The target was the NTF2 domain of human Ras GTPase-activating protein-binding protein 1: VGREFVRQYYTLLNQAPDMLHRFYGKNSSYVHGGLDSNGKPADAVYGQKEIHRKVMSQNFTNCHTKIRHVDAHATLNDGVVVQVMGLLSNNNQALRRFMQTFVLAPEGSVANKFYVHNDIFRY

The starting design was a minibinder of 77 residues: SSLMSLLLILKKAYDDMEEEDEDPDFTDEDRETFRRKLNRIIEKFANGEFDDDDFDDLLIVFKIAEKNKKLKRVFNQ

Structure prediction before any mutation:
């Protein structure tokens, strides 16, 4: 589940970032990078619509990743915690180290089908 | 859209496949599943009818494409 999800996620990020929000659910949280204007960590956004808007605002263009490590562990409520470490290049810029943590939750309607409930991305 | 462009490139790669492009991991069942789902996804997206089931099928198409070197090359960067 975890490693296949990771391949699918970063393939979609590279090839069709405008579809990335479809991995997430109605109440999913998404945090991506940086500090806000007050020097504090940027707030999470919630739900597919807001996640789509946030992803599109980040202008992913030919975003290439080199995955170095993937850890996947079962957790509460049949969830899976997935931690990814690797290198990411957006718009043909230099590779930057990143860490991204996903919490996958069961969708409930189909056995072994998961959605991203939480997503935290950091450089 | 970048998705429609990708789908059309993938379909062209599939339509252009010859016998030398065969791969043991890419079975006849995989080929038929890939063809059917890809054509439906293209049609649904073109008509503005792309839904959550089509997204699930898209992920299946990507997984099957990894089994064939020619199709997998579409995703190389």
């Amino acid at each position: 589940v975890g490693r296949e999800f990771v391949r699918q996620y970063y393939t979609l990020l590279n090839q069709a970032p405008d579809m990335l929000h479809r991995f997430y659910g109605k109440n999913s949280s998404y945090v991506h990078g940086g500090l806000d204007s007050n020097g504090k960590p940027a707030d999470a956004v919630y739900g597919q619509k807001e996640i789509h808007r946030k992803v599109m605002s980040q202008n992913f263009t030919n975003c290439h990743t080199k995955i170095r490590h993937v850890d996947a562990h079962a957790t509460l409520n049949d969830g899976v915690v997935v931690q990814v470490m690797g290198l990411l290049s957006n718009n043909n810029q230099a590779l930057r180290r990143f860490m991204q943590t996903f919490v996958l939750a069961p969708e409930g309607s189909v056995a072994n089908k998961f959605y991203v409930h939480n997503d935290i991305f950091r450089y | 859209s970048s998705l429609m462009s990708l789908l059309l490139i993938l379909k062209k790669a599939y339509d252009d496949m010859e016998e030398e492009d065969e791969d043991p991991d890419f079975t006849d069942e995989d080929r038929e599943t890939f063809r059917r789902k890809l054509n439906r996804i293209i049609e649904k997206f073109a008509n503005g009818e792309f839904d959550d089931d089509d997204f699930d099928d898209l992920l299946i198409v990507f997984k099957i494409a990894e089994k064939n070197k020619k199709l997998k090359r579409v995703f190389n960067q």

The site was mostly helical. Target residues L12, A16, M19 and F23 offered nonpolar surface, alongside polar Q8, T11 and Q15 and charged E4, R7, R22 and K113. The binder met them chiefly with helix 3, helped by helices 1 and 4 and by loop residues. All structures and binding effects here came from computation, not measurement. Each design was compared with the best one so far, called the reference.

The first design carried D56->Q in binder helix 3. From what the model said, this likely had no effect on binding. The aspartate had formed a salt bridge with target K113, and the neutral glutamine rested against that lysine instead, while binder F45 reached target M19. The charge pair therefore seemed dispensable. The starting design remained the reference.

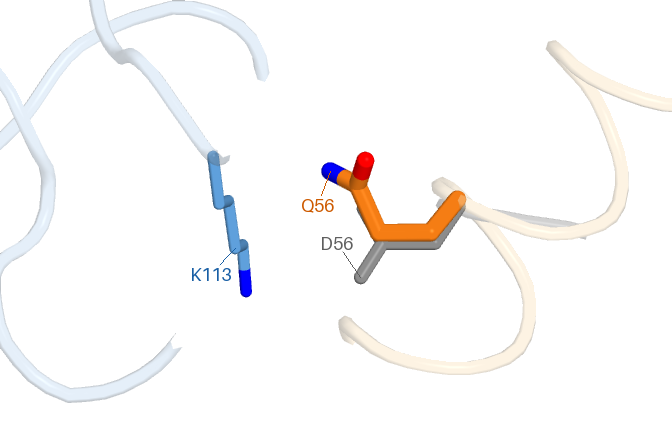
Binder D56->Q beside target K113, with the old side chain gray, the new one orange and the target blue. In every panel, a dashed line is a polar contact in that particular model; the text goes by what most predictions agree on, which may be fewer bonds.

The next substitution, I9->R in helix 1, was expected to strengthen the complex with the target. Isoleucine had made no lasting contact, whereas arginine hydrogen-bonded to target Q15, probably because it combined reach with a polar tip. A backbone hydrogen bond also appeared between binder L59 and target Q8. This design became the reference.

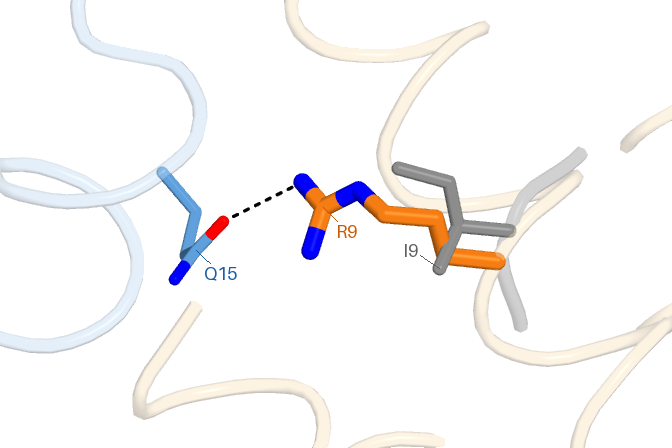
Binder I9->R beside target Q15.

Three substitutions then came together: L6->F in helix 1, K63->R in helix 3 and F75->L in helix 4. On this prediction, they would make binding much stronger. Binder F6 lay against target Q15 as leucine had, and R63 preserved the packing and salt bridge with target E4. Binder L75 kept the contact with target T11 and the backbone hydrogen bond to Q15, but no longer packed against Q15.

Elsewhere, binder F62 reached target Q8, and binder V74 and Q77 gained backbone hydrogen bonds to target Q15 and H64, respectively. Binder E66 lost its salt bridge to target R7. Redistributing bulk around Q15 may have improved the fit, but no single substitution could be credited. All three joined R9 in the new reference.

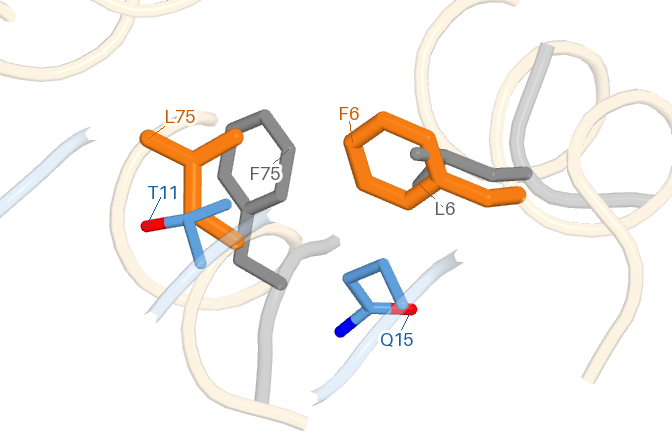
Binder F75->L and L6->F beside target T11 and Q15.

T27->D, in a binder loop, likely left complex formation unaffected. Neither side chain held a contact with the target, so the added charge had no evident partner. Binder S1 picked up contacts with target N14 and Q15, while binder R63 lost its salt bridge to target E4. The reference was unchanged.

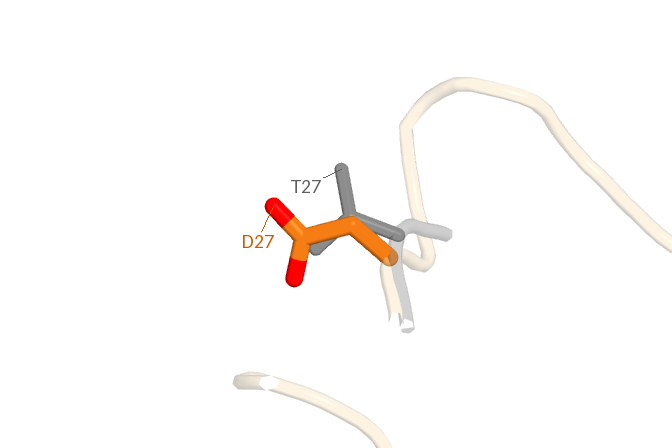
Binder T27->D, with no target residue near enough to draw.

From what the model said, F62->I in helix 3 likely enhanced binding slightly. Isoleucine touched the same target residues as the ring had, Q8, T11 and L12, and binder L58 now met target L12 too. The smaller side chain may have let the helix settle more snugly. I62 was carried into the reference.

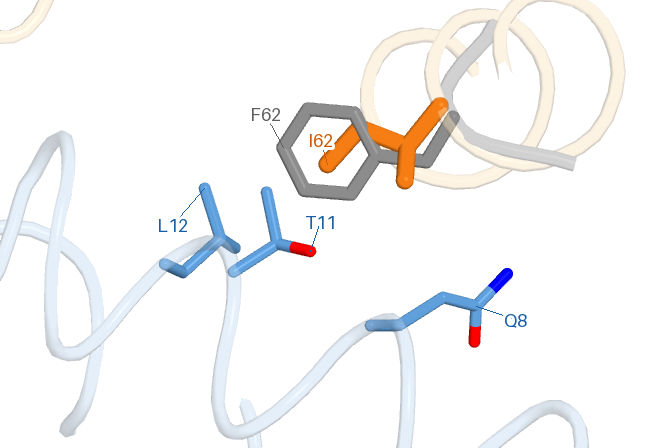
Binder F62->I beside target Q8, T11 and L12.

At the binder's C terminus, Q77->H was expected to leave the strength of the complex unchanged. Glutamine had made backbone hydrogen bonds with target N14 and H64, and histidine retained only the one with H64. New contacts from binder S1 to target N14 and Q15 may have compensated. The reference kept Q77.

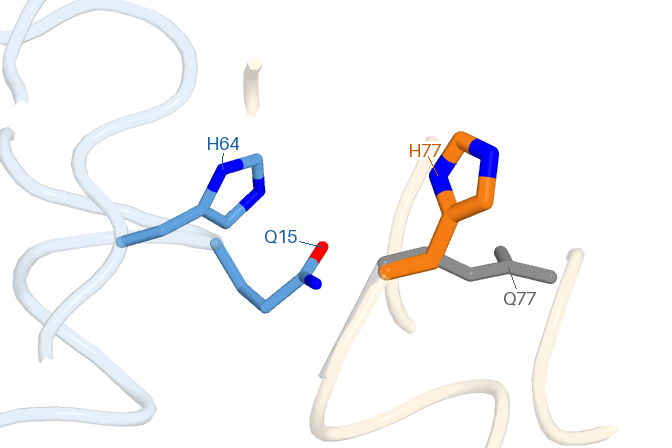
Binder Q77->H beside target Q15 and H64.

Another design placed Q77->N at the same position. On this prediction, binding would be no different. The shorter amide also kept the backbone bond to target H64 and lost the one to N14, this time with nothing gained elsewhere. That suggested the N14 bond was worth little, and Q77 again stayed.

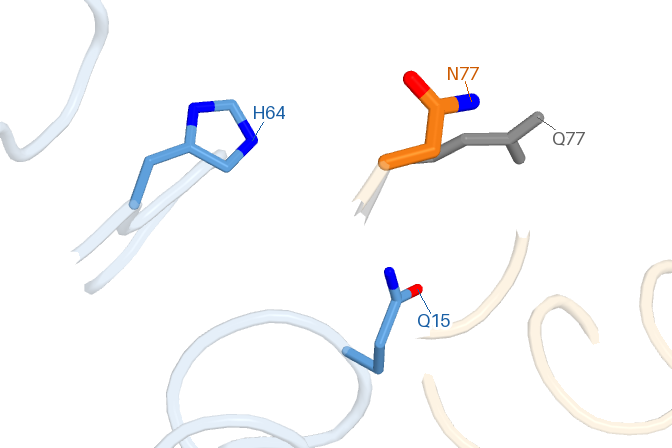
Binder Q77->N beside target Q15 and H64.

The loop substitution P24->E likely neither favored nor disfavored complex formation. Proline restricts a backbone and glutamate adds charge, but neither engaged the target steadily here. Binder S1 gained contacts with target N14 and Q15 as binder Q77 released N14. The substitution was not carried forward.

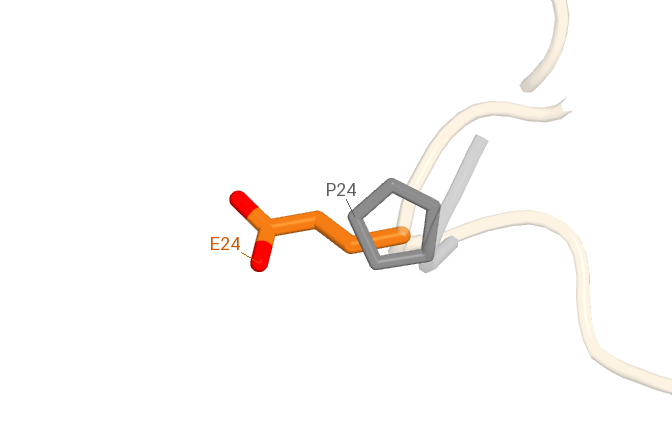
Binder P24->E, with no target residue close enough to appear.

According to the model, L58->F in helix 3 likely diminished binding. The ring still touched target L12, as leucine had, but binder I62, a helical turn away, lost target Q8 and L12. Binder S1 also replaced Q77 as a hydrogen-bond partner of target N14. The extra bulk plausibly crowded a useful neighbor, and the reference retained L58.

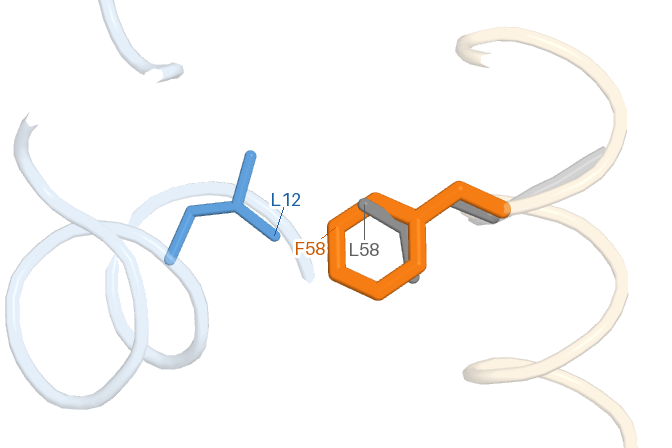
Binder L58->F beside target L12.

F50->E, in the loop before helix 3, was expected to weaken the complex. Phenylalanine had lain against target M19 and R22, whereas glutamate only grazed R22. Binder D52 also lost its salt bridge to that arginine, although binder F45 and F55 gained contact with M19. An acid near an arginine can look attractive, but this spot appeared to need a broad nonpolar face. F50 was kept.

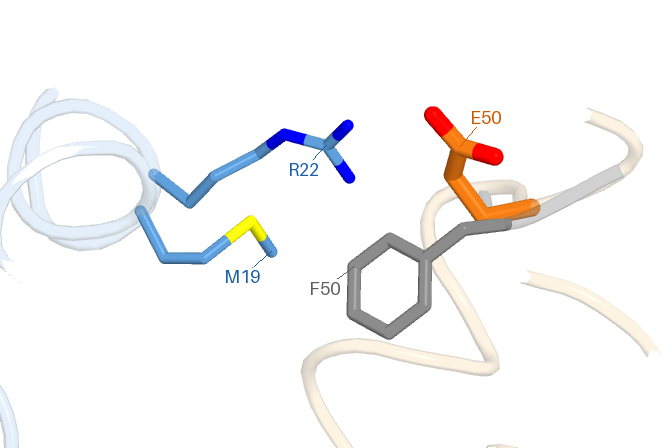
Binder F50->E beside target M19 and R22.

On the next prediction, F55->L in helix 3 would make binding much weaker. The ring had spanned target L12, R22 and F23, and leucine reached only R22. Binder L58 also lost target L12, and binder I62 lost target Q8. Being hydrophobic was apparently not enough, since the side chain also had to be large enough to cover the patch. The reference kept F55.

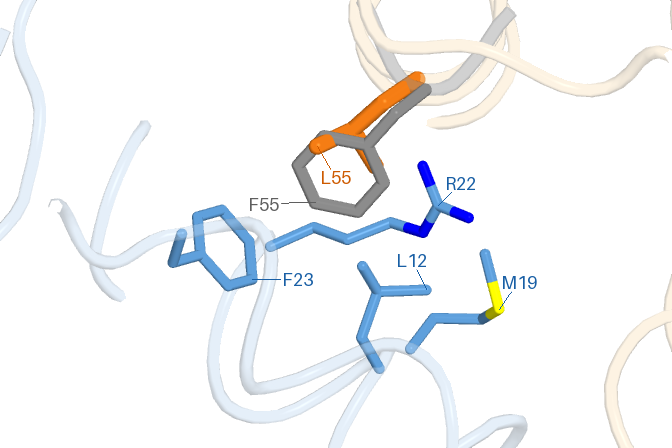
Binder F55->L beside target L12, M19, R22 and F23.

L3->W in helix 1 likely disfavored complex formation, and by a wide margin. Tryptophan touched target A16 and M19 just as leucine had, but binder V74 and L75 lost their backbone hydrogen bonds to target Q15, and binder I62 lost target T11. New contacts joined binder S1 to target P17 and binder N76 to target R7. The large indole may have shifted the binder's seating, disturbing other helices. L3 remained.

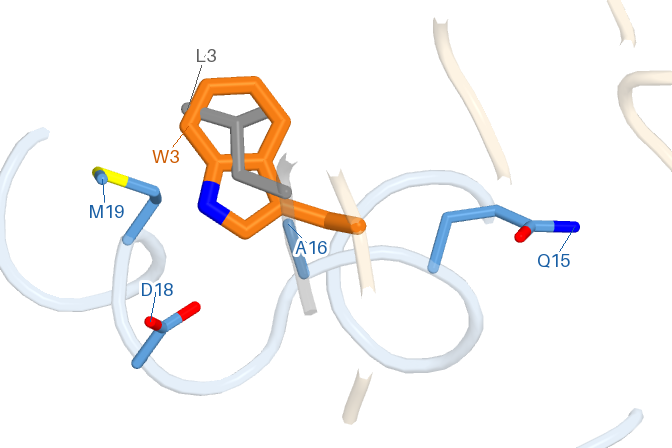
Binder L3->W beside target Q15, A16, D18 and M19.

The following design combined L3->S in helix 1, E18->L in a binder loop and K44->R in helix 2. From what the model said, the set likely had no net effect on binding. Serine gave up target A16, still touched M19 and hydrogen-bonded to target D18. Binder positions 18 and 44 had no stable target contact before or after.

Binder F45 and F55 gained target M19, and binder F50 made a backbone hydrogen bond to target R22. Against this, binder L58 lost target L12, and binder I62 lost target Q8 and T11. Gains and losses may have balanced, though serine's own effect was not isolated. None of the three was adopted.

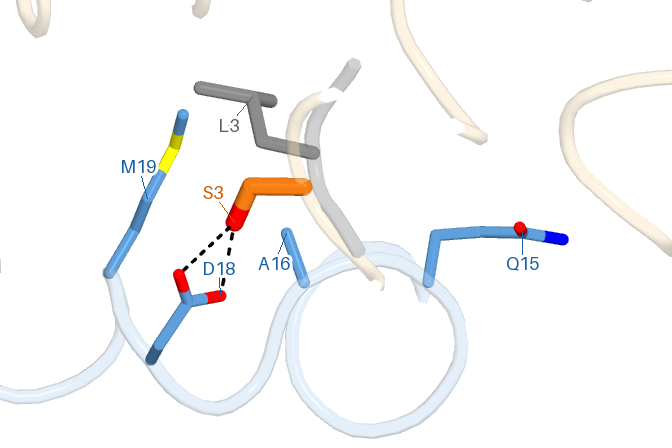
Binder L3->S beside target Q15, A16, D18 and M19.

I62->Q in helix 3 was expected to leave the complex about as stable as before. Glutamine kept the packing against target Q8 and T11 and lost L12, but hydrogen-bonded to T11 and to the backbone of target R7. Binder S1 also bonded to the backbone of target N14. On this partly polar surface, hydrogen bonds seemed able to stand in for some nonpolar contact. The reference kept I62.

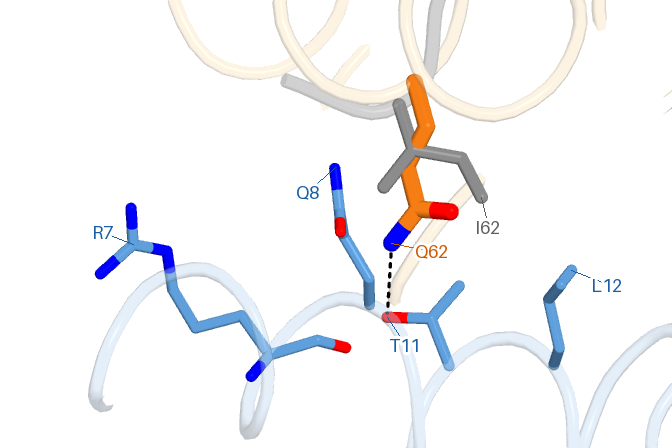
Binder I62->Q beside target R7, Q8, T11 and L12.

The best design overall carried L6->F, I9->R, F62->I, K63->R and F75->L. It had a confidently modelled interface and was predicted to bind far better than the start.

Its sequence was: SSLMSFLLRLKKAYDDMEEEDEDPDFTDEDRETFRRKLNRIIEKFANGEFDDDDFDDLLIVIRIAEKNKKLKRVLNQ

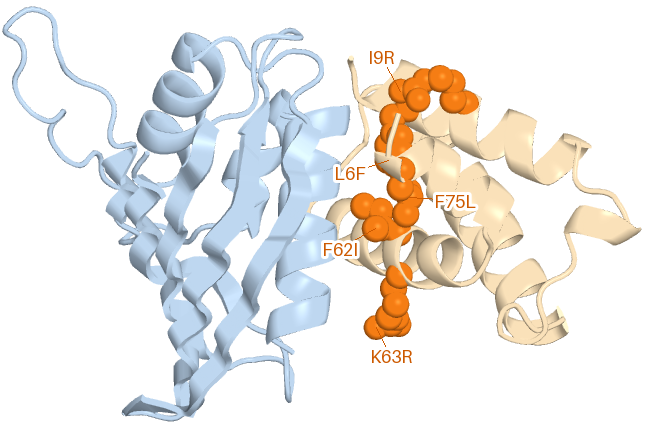
The whole final complex, with the target pale blue, the binder pale orange and the side chains that differ from the start as orange spheres.

For this target, the predictions favored an interface built on aromatic side chains, with binder F55 across target L12, R22 and F23, and binder F50 against target M19 and R22. Around these they favored moderate size: leucine at binder positions 3 and 58, and isoleucine or glutamine at 62. Target Q15 was best served by a long hydrogen-bond donor at binder position 9, with backbone bonds from helix 4 intact. Binder F6, R63 and L75 were favored as a group, while the substitutions tried at 24, 27, 56 and 77 mattered little. The changes to avoid, on these predictions, were shrinking binder F55, putting an acid at 50, and placing large rings at 3 or 58.